A minibinder against an archaeal iron-molybdenum cofactor biosynthesis domain

A proline, standing where a strand of the target ran into a loop, was the most distinctive residue of the site, its ring offering a small, rigid surface for packing. The target was a dinitrogenase iron-molybdenum cofactor biosynthesis domain-containing protein from a Thermoprotei archaeon, and the binder had 85 residues.

Target sequence: MGFRGRYGYRGGRGQGAGWGGGPPFMNVNLPSLQPPPQGGIRIAVATMDDKGLSSVIAPRFARAPFMTIIDVVQGKVISVKPISNPFSQVPRGAGSGLGQWLLSIGTSVVIGPHVGPNLGMILQQAGVRIELVPPGTPVIYALRKLGIMV

Starting binder: SEIERAFRIIKKVFKKFGVKPEKQEKVLNYAKRNPDLLLQAAEIFEEFLKENLEKLAKKFLESIIEYVEFMLEAEENGEEYEDDD

Modelled complex:
Amino acid sequence: MGFRGRYGYRGGRGQGAGWGGGPPFMNVNLPSLQPPPQGGIRIAVATMDDKGLSSVIAPRFARAPFMTIIDVVQGKVISVKPISNPFSQVPRGAGSGLGQWLLSIGTSVVIGPHVGPNLGMILQQAGVRIELVPPGTPVIYALRKLGIMV
Amino acid sequence: SEIERAFRIIKKVFKKFGVKPEKQEKVLNYAKRNPDLLLQAAEIFEEFLKENLEKLAKKFLESIIEYVEFMLEAEENGEEYEDDD
């Protein structure tokens, strides 16, 4: 948690200057990920830090500091990749940007505190399962609720 | 009731980890207005305590306190917590 009085609210006003807020995602460094393993599922978890399974659920989803990407095969975790969320500080479009990126990397399940209307619409239309847990929930607990062995 | 049980669990956690009275009051008052959070948090605490996962319970408690304090400060300033613009 951390920011007193501001969870980055300032940057989210979306001024629509003469360029309509600039080209979407041109200034966002999107990490390259290998596809999810065959027979597995990819889970994206909104987390507060880069500690992987030892992290906790962030209080925001689209603007969480990290997306922790977890690959699961036959109910077991085989990969944990904490990624600094490139959309956390964009002036606007965080939900849409994150949603499209999560789809592009093959995400099947997301875990977070809540989703806004833009992120939610993208994920739901793509058939991504949305699992909501309170902020501060340990990642390990959230995975166990899904029946995943850690 | 389910709500009353959840409050008893939260108060037990406060006692176990020595939470200062002013922070206890903030969390309890916020939880009264936010029953879904109260019920979910109580369930998680109960699971952690039942399984003797004290380190996880303490980490979760600290995160809940920080979240509540942040949300109360935002309300006091007339701000809404924005995520998905």

All structures and changes in binding described here were computed, and none was measured.

That proline was the target's P134. The binder's third helix lay against it through L37, Q40 and I44, and reached target Y141 through I44, E47 and F48. The fourth helix placed F60 on target G136 and T137, and Y67 on target P59 and P135. Near the binder's end, D83 and D84 hydrogen bonded to target backbone. Each candidate was made from, and compared with, the best design so far, called the parent sequence.

The first candidate changed E to M at position 66, and predicted affinity was lower. Neither side chain, on the fourth helix, held a steady contact. The pose shifted and the salt bridge from binder E51 to target R144 disappeared, but nothing local explained why.

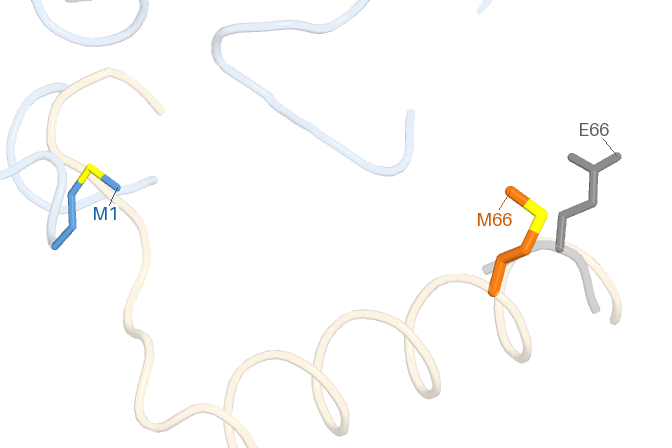
E to M at position 66 near target M1, with the old side chain gray, the new one orange and target residues blue, as in every close-up. Each close-up shows one of several predicted models, with close polar atoms joined by dashes; the text goes by what most predictions agree on, which may be fewer bonds.

With L to R at position 37 and E to D at position 82, the modelled interface deteriorated. L37 had packed on target P134, whereas the arginine hydrogen bonded to the backbone of target P113 and V133. Position 82 lost only glancing contacts. In the shifted pose, polar bonds may have been poor compensation for uncovering the proline.

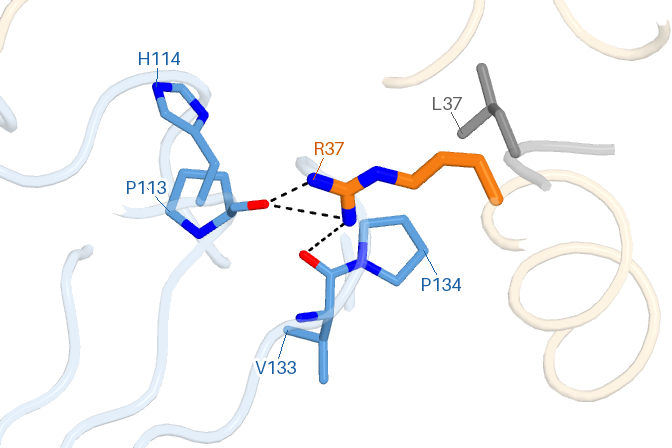
L to R at position 37, with target P113, H114, V133 and P134.

Q to Y at position 40, combined with L to I at position 53, gave much lower predicted affinity. Q40 had rested on target P134, while L53 sat in a loop without a steady partner. The candidate could not be placed reliably, so crowding by the tyrosine remained a conjecture.

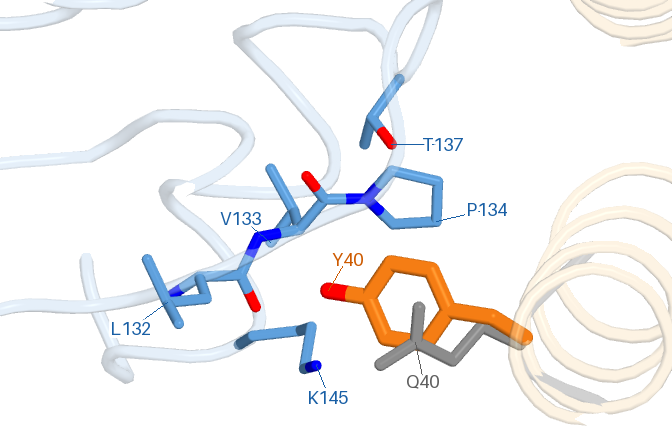
Q to Y at position 40, laid onto the earlier pose beside target L132, V133, P134, T137 and K145.

The modelled interface deteriorated sharply after I to Y at position 44 and D to Y at position 83. I44 had spanned target P134, T137 and Y141, and D83 had bonded to the backbone of target F61, A62 and R63. Tyrosine could have been too bulky for the former role or unable to replace the carboxylate in the latter, but no trustworthy pose emerged to distinguish these.

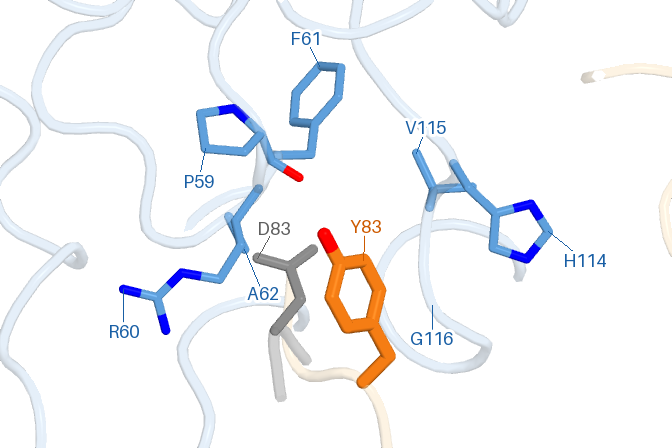
D to Y at position 83, with target P59 to A62 and H114 to G116.

Pairing E to M at position 66 with D to N at position 84 left predicted affinity lower. D84 had bonded to the backbone of target G95, G116, N118 and L119, while the asparagine merely brushed target G93 to G95. Backbone amides suit a charged acceptor, but the methionine, again without contacts, had already been unfavorable alone.

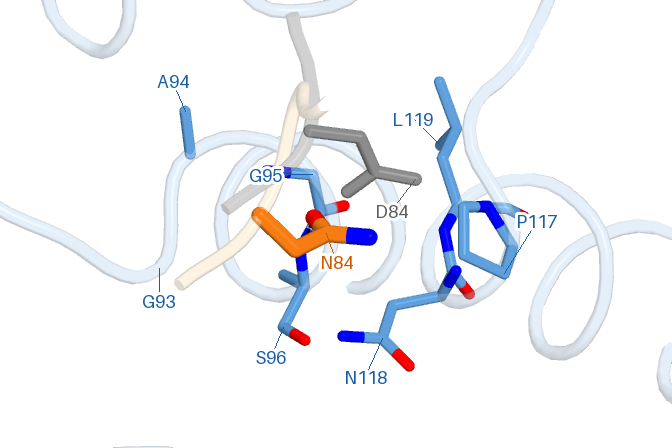
D to N at position 84, with target G93 to S96 and P117 to L119.

Next came E to Q at position 51 with I to V at position 64, and the modelled interface deteriorated. Glutamine removed the charge that had paired with target R144, and valine shortened a side chain that had only grazed target P135. The pose was too uncertain to show which mattered.

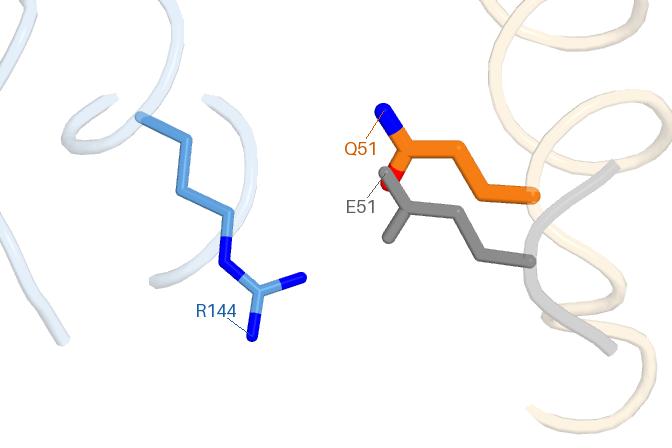
E to Q at position 51, with target R144.

A candidate carrying F to Y at position 70 and D to Q at position 85 had much higher predicted affinity. Position 70, on the fourth helix, left target Y7 for a light contact with target R60. The terminal residue exchanged a backbone bond with target G93 for one with target R63. As the pose shifted, binder Y81 gained packing on target G116 and P117, and the E51 salt bridge was lost, suggesting that it was dispensable. The gain may have come from this general resettling, and neither mutation could be credited alone. Both entered the parent sequence.

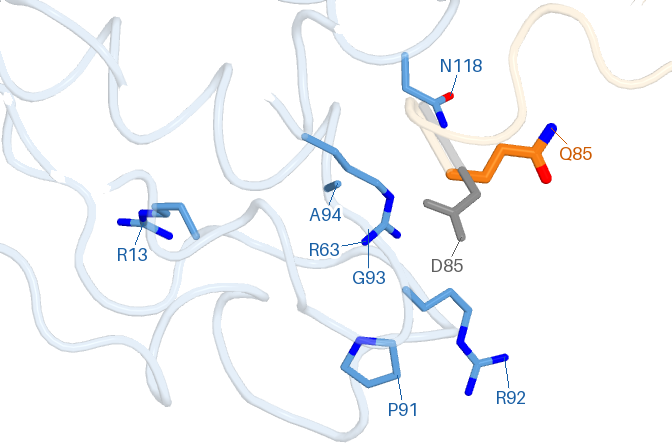
D to Q at position 85, with target R13, R63, P91 to A94 and N118.

When A to R at position 41 accompanied Y to H at position 81, predicted affinity was far lower. The arginine reached target P134 and the backbone of P135, but binder L37 and Q40 came off P134. The histidine kept none of the tyrosine's packing on target H114, G116 and P117. A long side chain at 41 may have displaced its neighbors, although either mutation could have moved the binder.

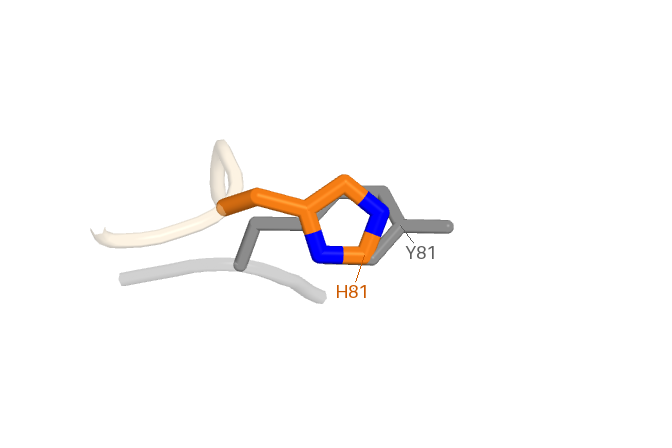
Y to H at position 81, with the old binder laid onto the new pose and no target residue close enough to draw.

F to Y at position 60 and Y to Q at position 81 together made the modelled interface deteriorate greatly. F60 had lain on target P134, G136 and T137, and Y81 beside target H114. One mutation added a hydroxyl to a packed ring and the other removed a ring, but without a dependable pose their effects were unclear.

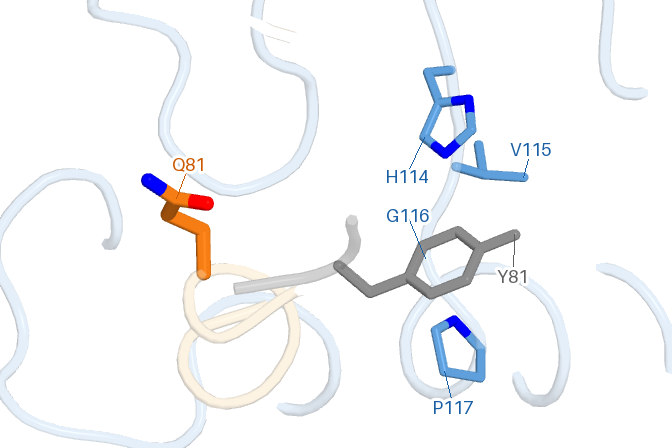
Y to Q at position 81, laid onto the earlier pose beside target H114 to P117.

Predicted affinity was also much lower with E to D at position 43 and F to Y at position 60. The aspartate preserved a salt bridge with target K145. The tyrosine kept the phenylalanine's packing and added a hydrogen bond to target T137, yet the pose moved, taking binder I44 off target P134 and binder Y67 off target P59. Accommodating the hydroxyl may have cost more than its bond returned.

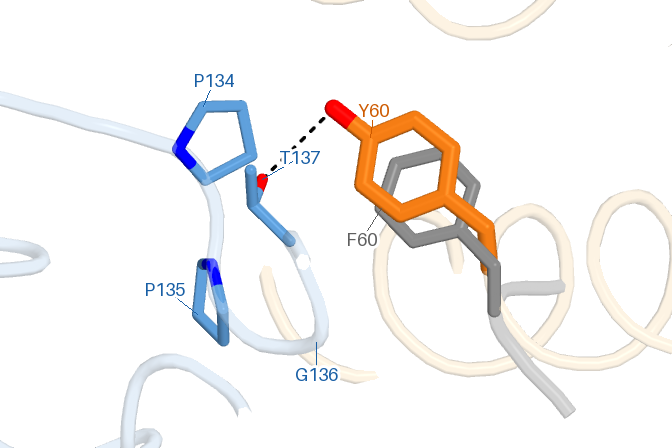
F to Y at position 60, with target P134 to T137.

The single mutation S to L at position 63 improved the modelled interface. Serine had scarcely reached target P135 and G136, whereas leucine packed on G136. In the adjusted pose, binder I64 settled on target P135 and binder Y67 engaged target P113, while Y81 lost packing. Glycine leaves room against its backbone, which a larger nonpolar side chain plausibly filled. L63 was carried forward.

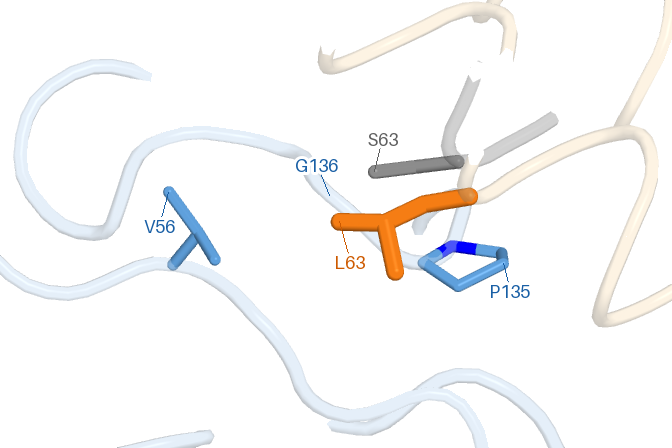
S to L at position 63, with target V56, P135 and G136.

For A to K at position 41 with F to I at position 48, predicted affinity was far lower. A41 had sat just within reach of target P134, and F48 had covered target P138 and Y141. No reliable pose was found. Both a long, charged residue beside the proline and the loss of a broad aromatic face were possible causes.

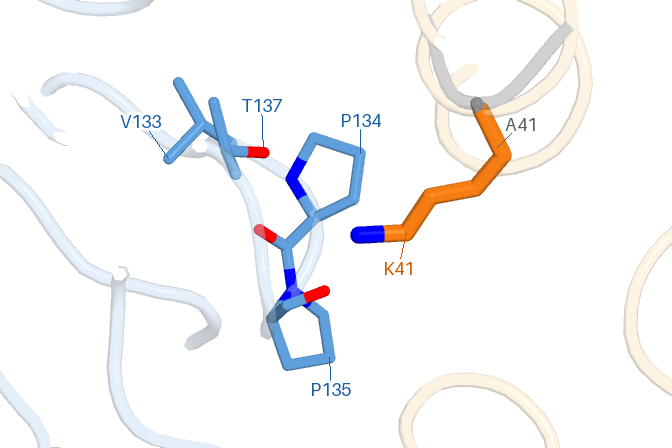
A to K at position 41, laid onto the earlier pose beside target V133, P134, P135 and T137.

On its own, A to V at position 41 caused the modelled interface to deteriorate. Valine packed on target P134 more fully than alanine had, but binder L63 lost its contact with target G136. Extra bulk on the third helix may have been paid for on the fourth.

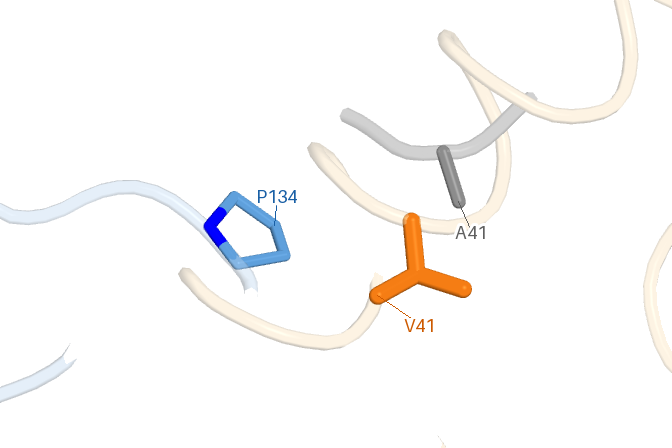
A to V at position 41, with target P134.

Combining F to Y at position 60 with D to G at position 83 gave much lower predicted affinity. F60 had covered target P134 to G136, and D83 now bonded to target G95 and N118. Glycine removed a side chain and probably loosened the binder's end, although the pose was too doubtful to tell. Every candidate containing Y60 had fared much worse, but always with a second mutation.

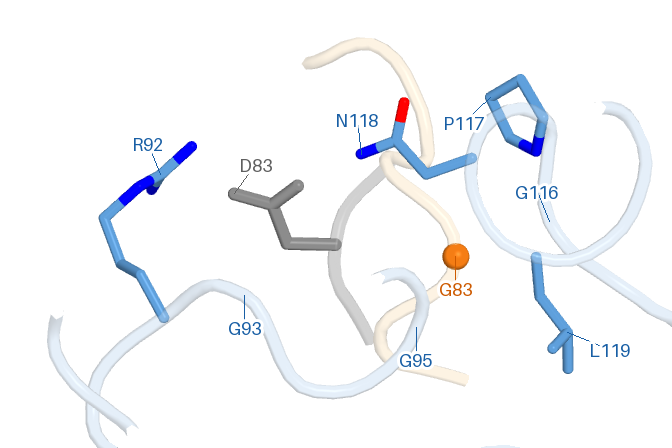
D to G at position 83, with target R92, G93, G95 and G116 to L119.

The modelled interface deteriorated markedly with L to F at position 37 and L to R at position 63. Phenylalanine still packed on target P134, but arginine only skimmed the loop where leucine had met target G136. The pose moved, and binder I64 and Y67 lost their hold on target P135 and P113. A charged group seemed poorly suited to this largely nonpolar patch.

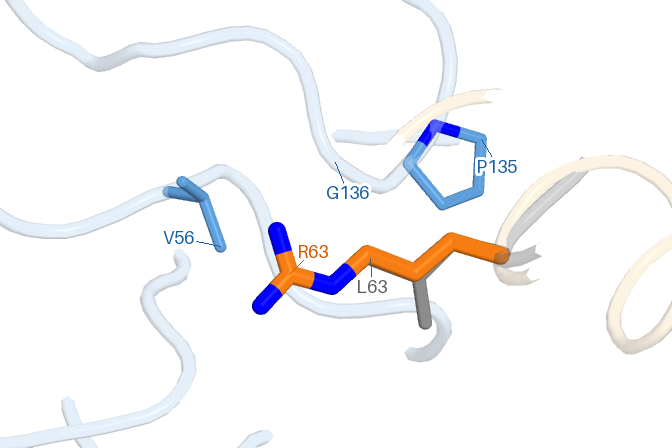
L to R at position 63, with the old binder laid onto the new pose beside target V56, P135 and G136.

I to T at position 3 left predicted affinity essentially unchanged. Neither residue, on the first helix, engaged the target, and the loss of a backbone bond between binder Q85 and target A62 had no evident cost. The parent sequence was retained.

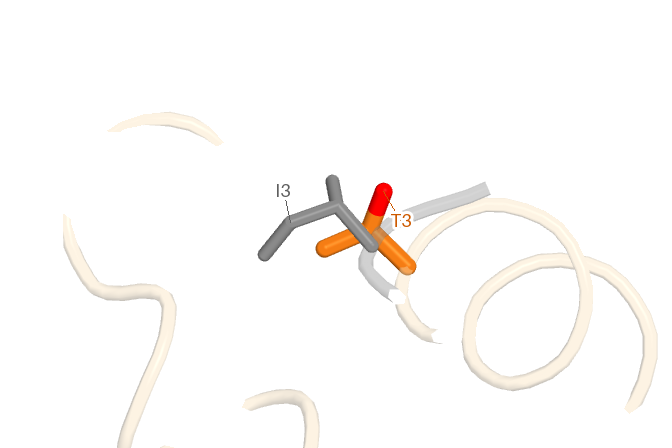
I to T at position 3, with no target residue close enough to draw.

With R to K at position 5 and F to M at position 60, predicted affinity was higher. Position 5 had no steady contact before or after. Methionine kept the packing on target P134 and G136 but not P135, while binder A41 closed onto P134 and L63 left G136. A flexible nonpolar chain may have fitted the loop better than a rigid ring, though its effect was not isolated. Both mutations joined the parent sequence.

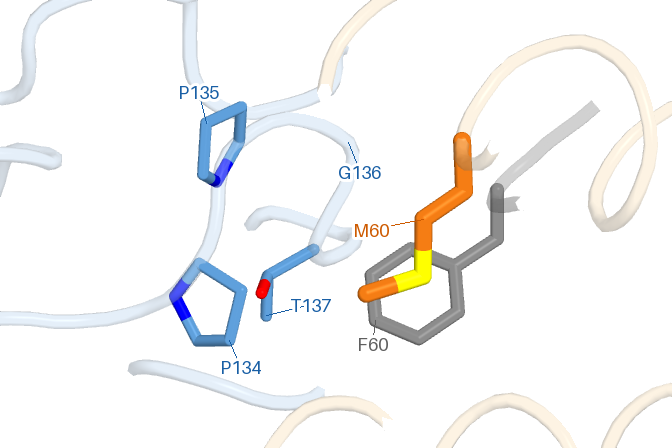
F to M at position 60, with target P134 to T137.

A to V at position 41, together with I to V at position 64, made no appreciable difference to the modelled interface. V41 packed on target P134 as alanine now did, V64 drew back from target P135, and binder Q40 lost its bond to the backbone of target L132. Valine at 41 was perhaps tolerated because positions 60 and 64 had become less bulky. Neither mutation was kept.

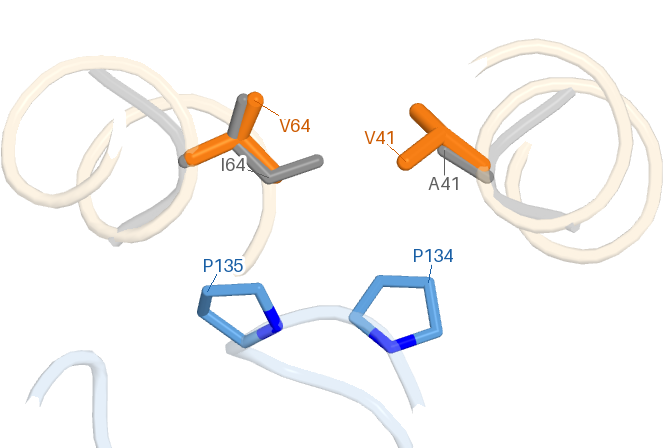
A to V at position 41 and I to V at position 64, with target P134 and P135.

Predicted affinity stayed about level after M to R at position 71 and Y to D at position 81. Arginine kept methionine's packing on target H114 and added a hydrogen bond. The aspartate also bonded to H114 and packed on target G116, whereas Y81 had by then no steady contact. Binder I64 lost target P135, and the new polar bonds brought no net gain, so the parent sequence stood.

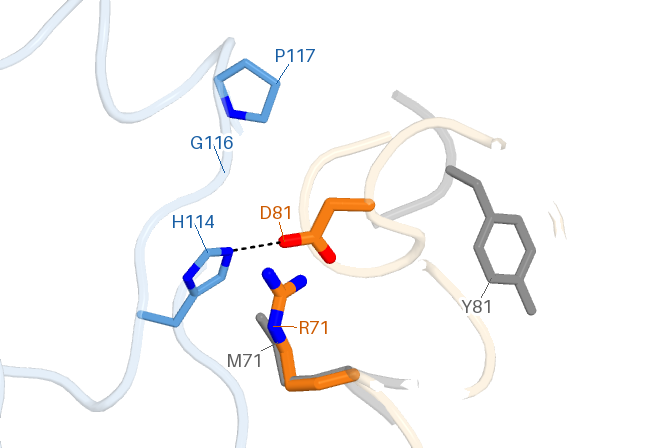
M to R at position 71 and Y to D at position 81, with target H114, G116 and P117.

The best design therefore carried K5, M60, L63, Y70 and Q85. Its predicted affinity was much higher than that of the starting binder, and its interface was modelled with confidence.

Final binder: SEIEKAFRIIKKVFKKFGVKPEKQEKVLNYAKRNPDLLLQAAEIFEEFLKENLEKLAKKMLELIIEYVEYMLEAEENGEEYEDDQ

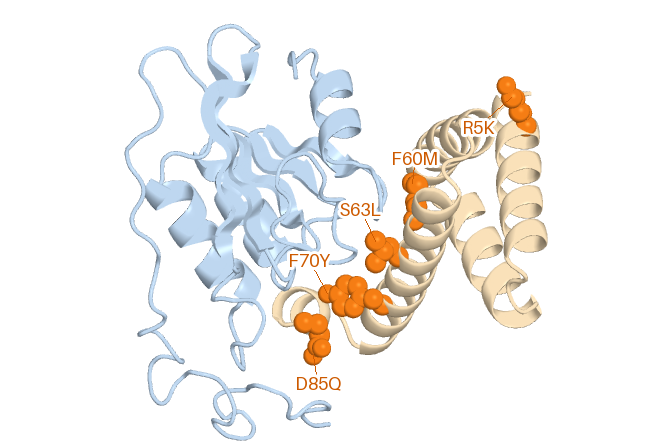
The final complex, with the target pale blue, the binder pale orange and side chains that differ from the start as orange spheres.

Overall, the predictions favored close, mostly nonpolar packing around the target's P134 to P138 loop. Binder L37, Q40, A41, I44 and M60 surrounded P134, with a small residue safest at 41 and a flexible nonpolar one apparently preferred at 60. Position 63 favored leucine over serine, and in the final model it met target M48, P59 and P135, beside binder I64 and Y67. At one edge, binder E47 and aromatic F48 held target Y141. At the other, binder Y70 lay on target R60, M71 on target H114, and D83 hydrogen bonded to target G95 and N118.

The predictions disfavored candidates with long, charged side chains at binder positions 37, 41 or 63, tyrosine at 40, 44 or 60, or a replacement for D83, although these mutations were all tested in pairs. Added hydrogen bonds did not reliably help, and the modelled interface generally fared best when the packing around the target's prolines was preserved.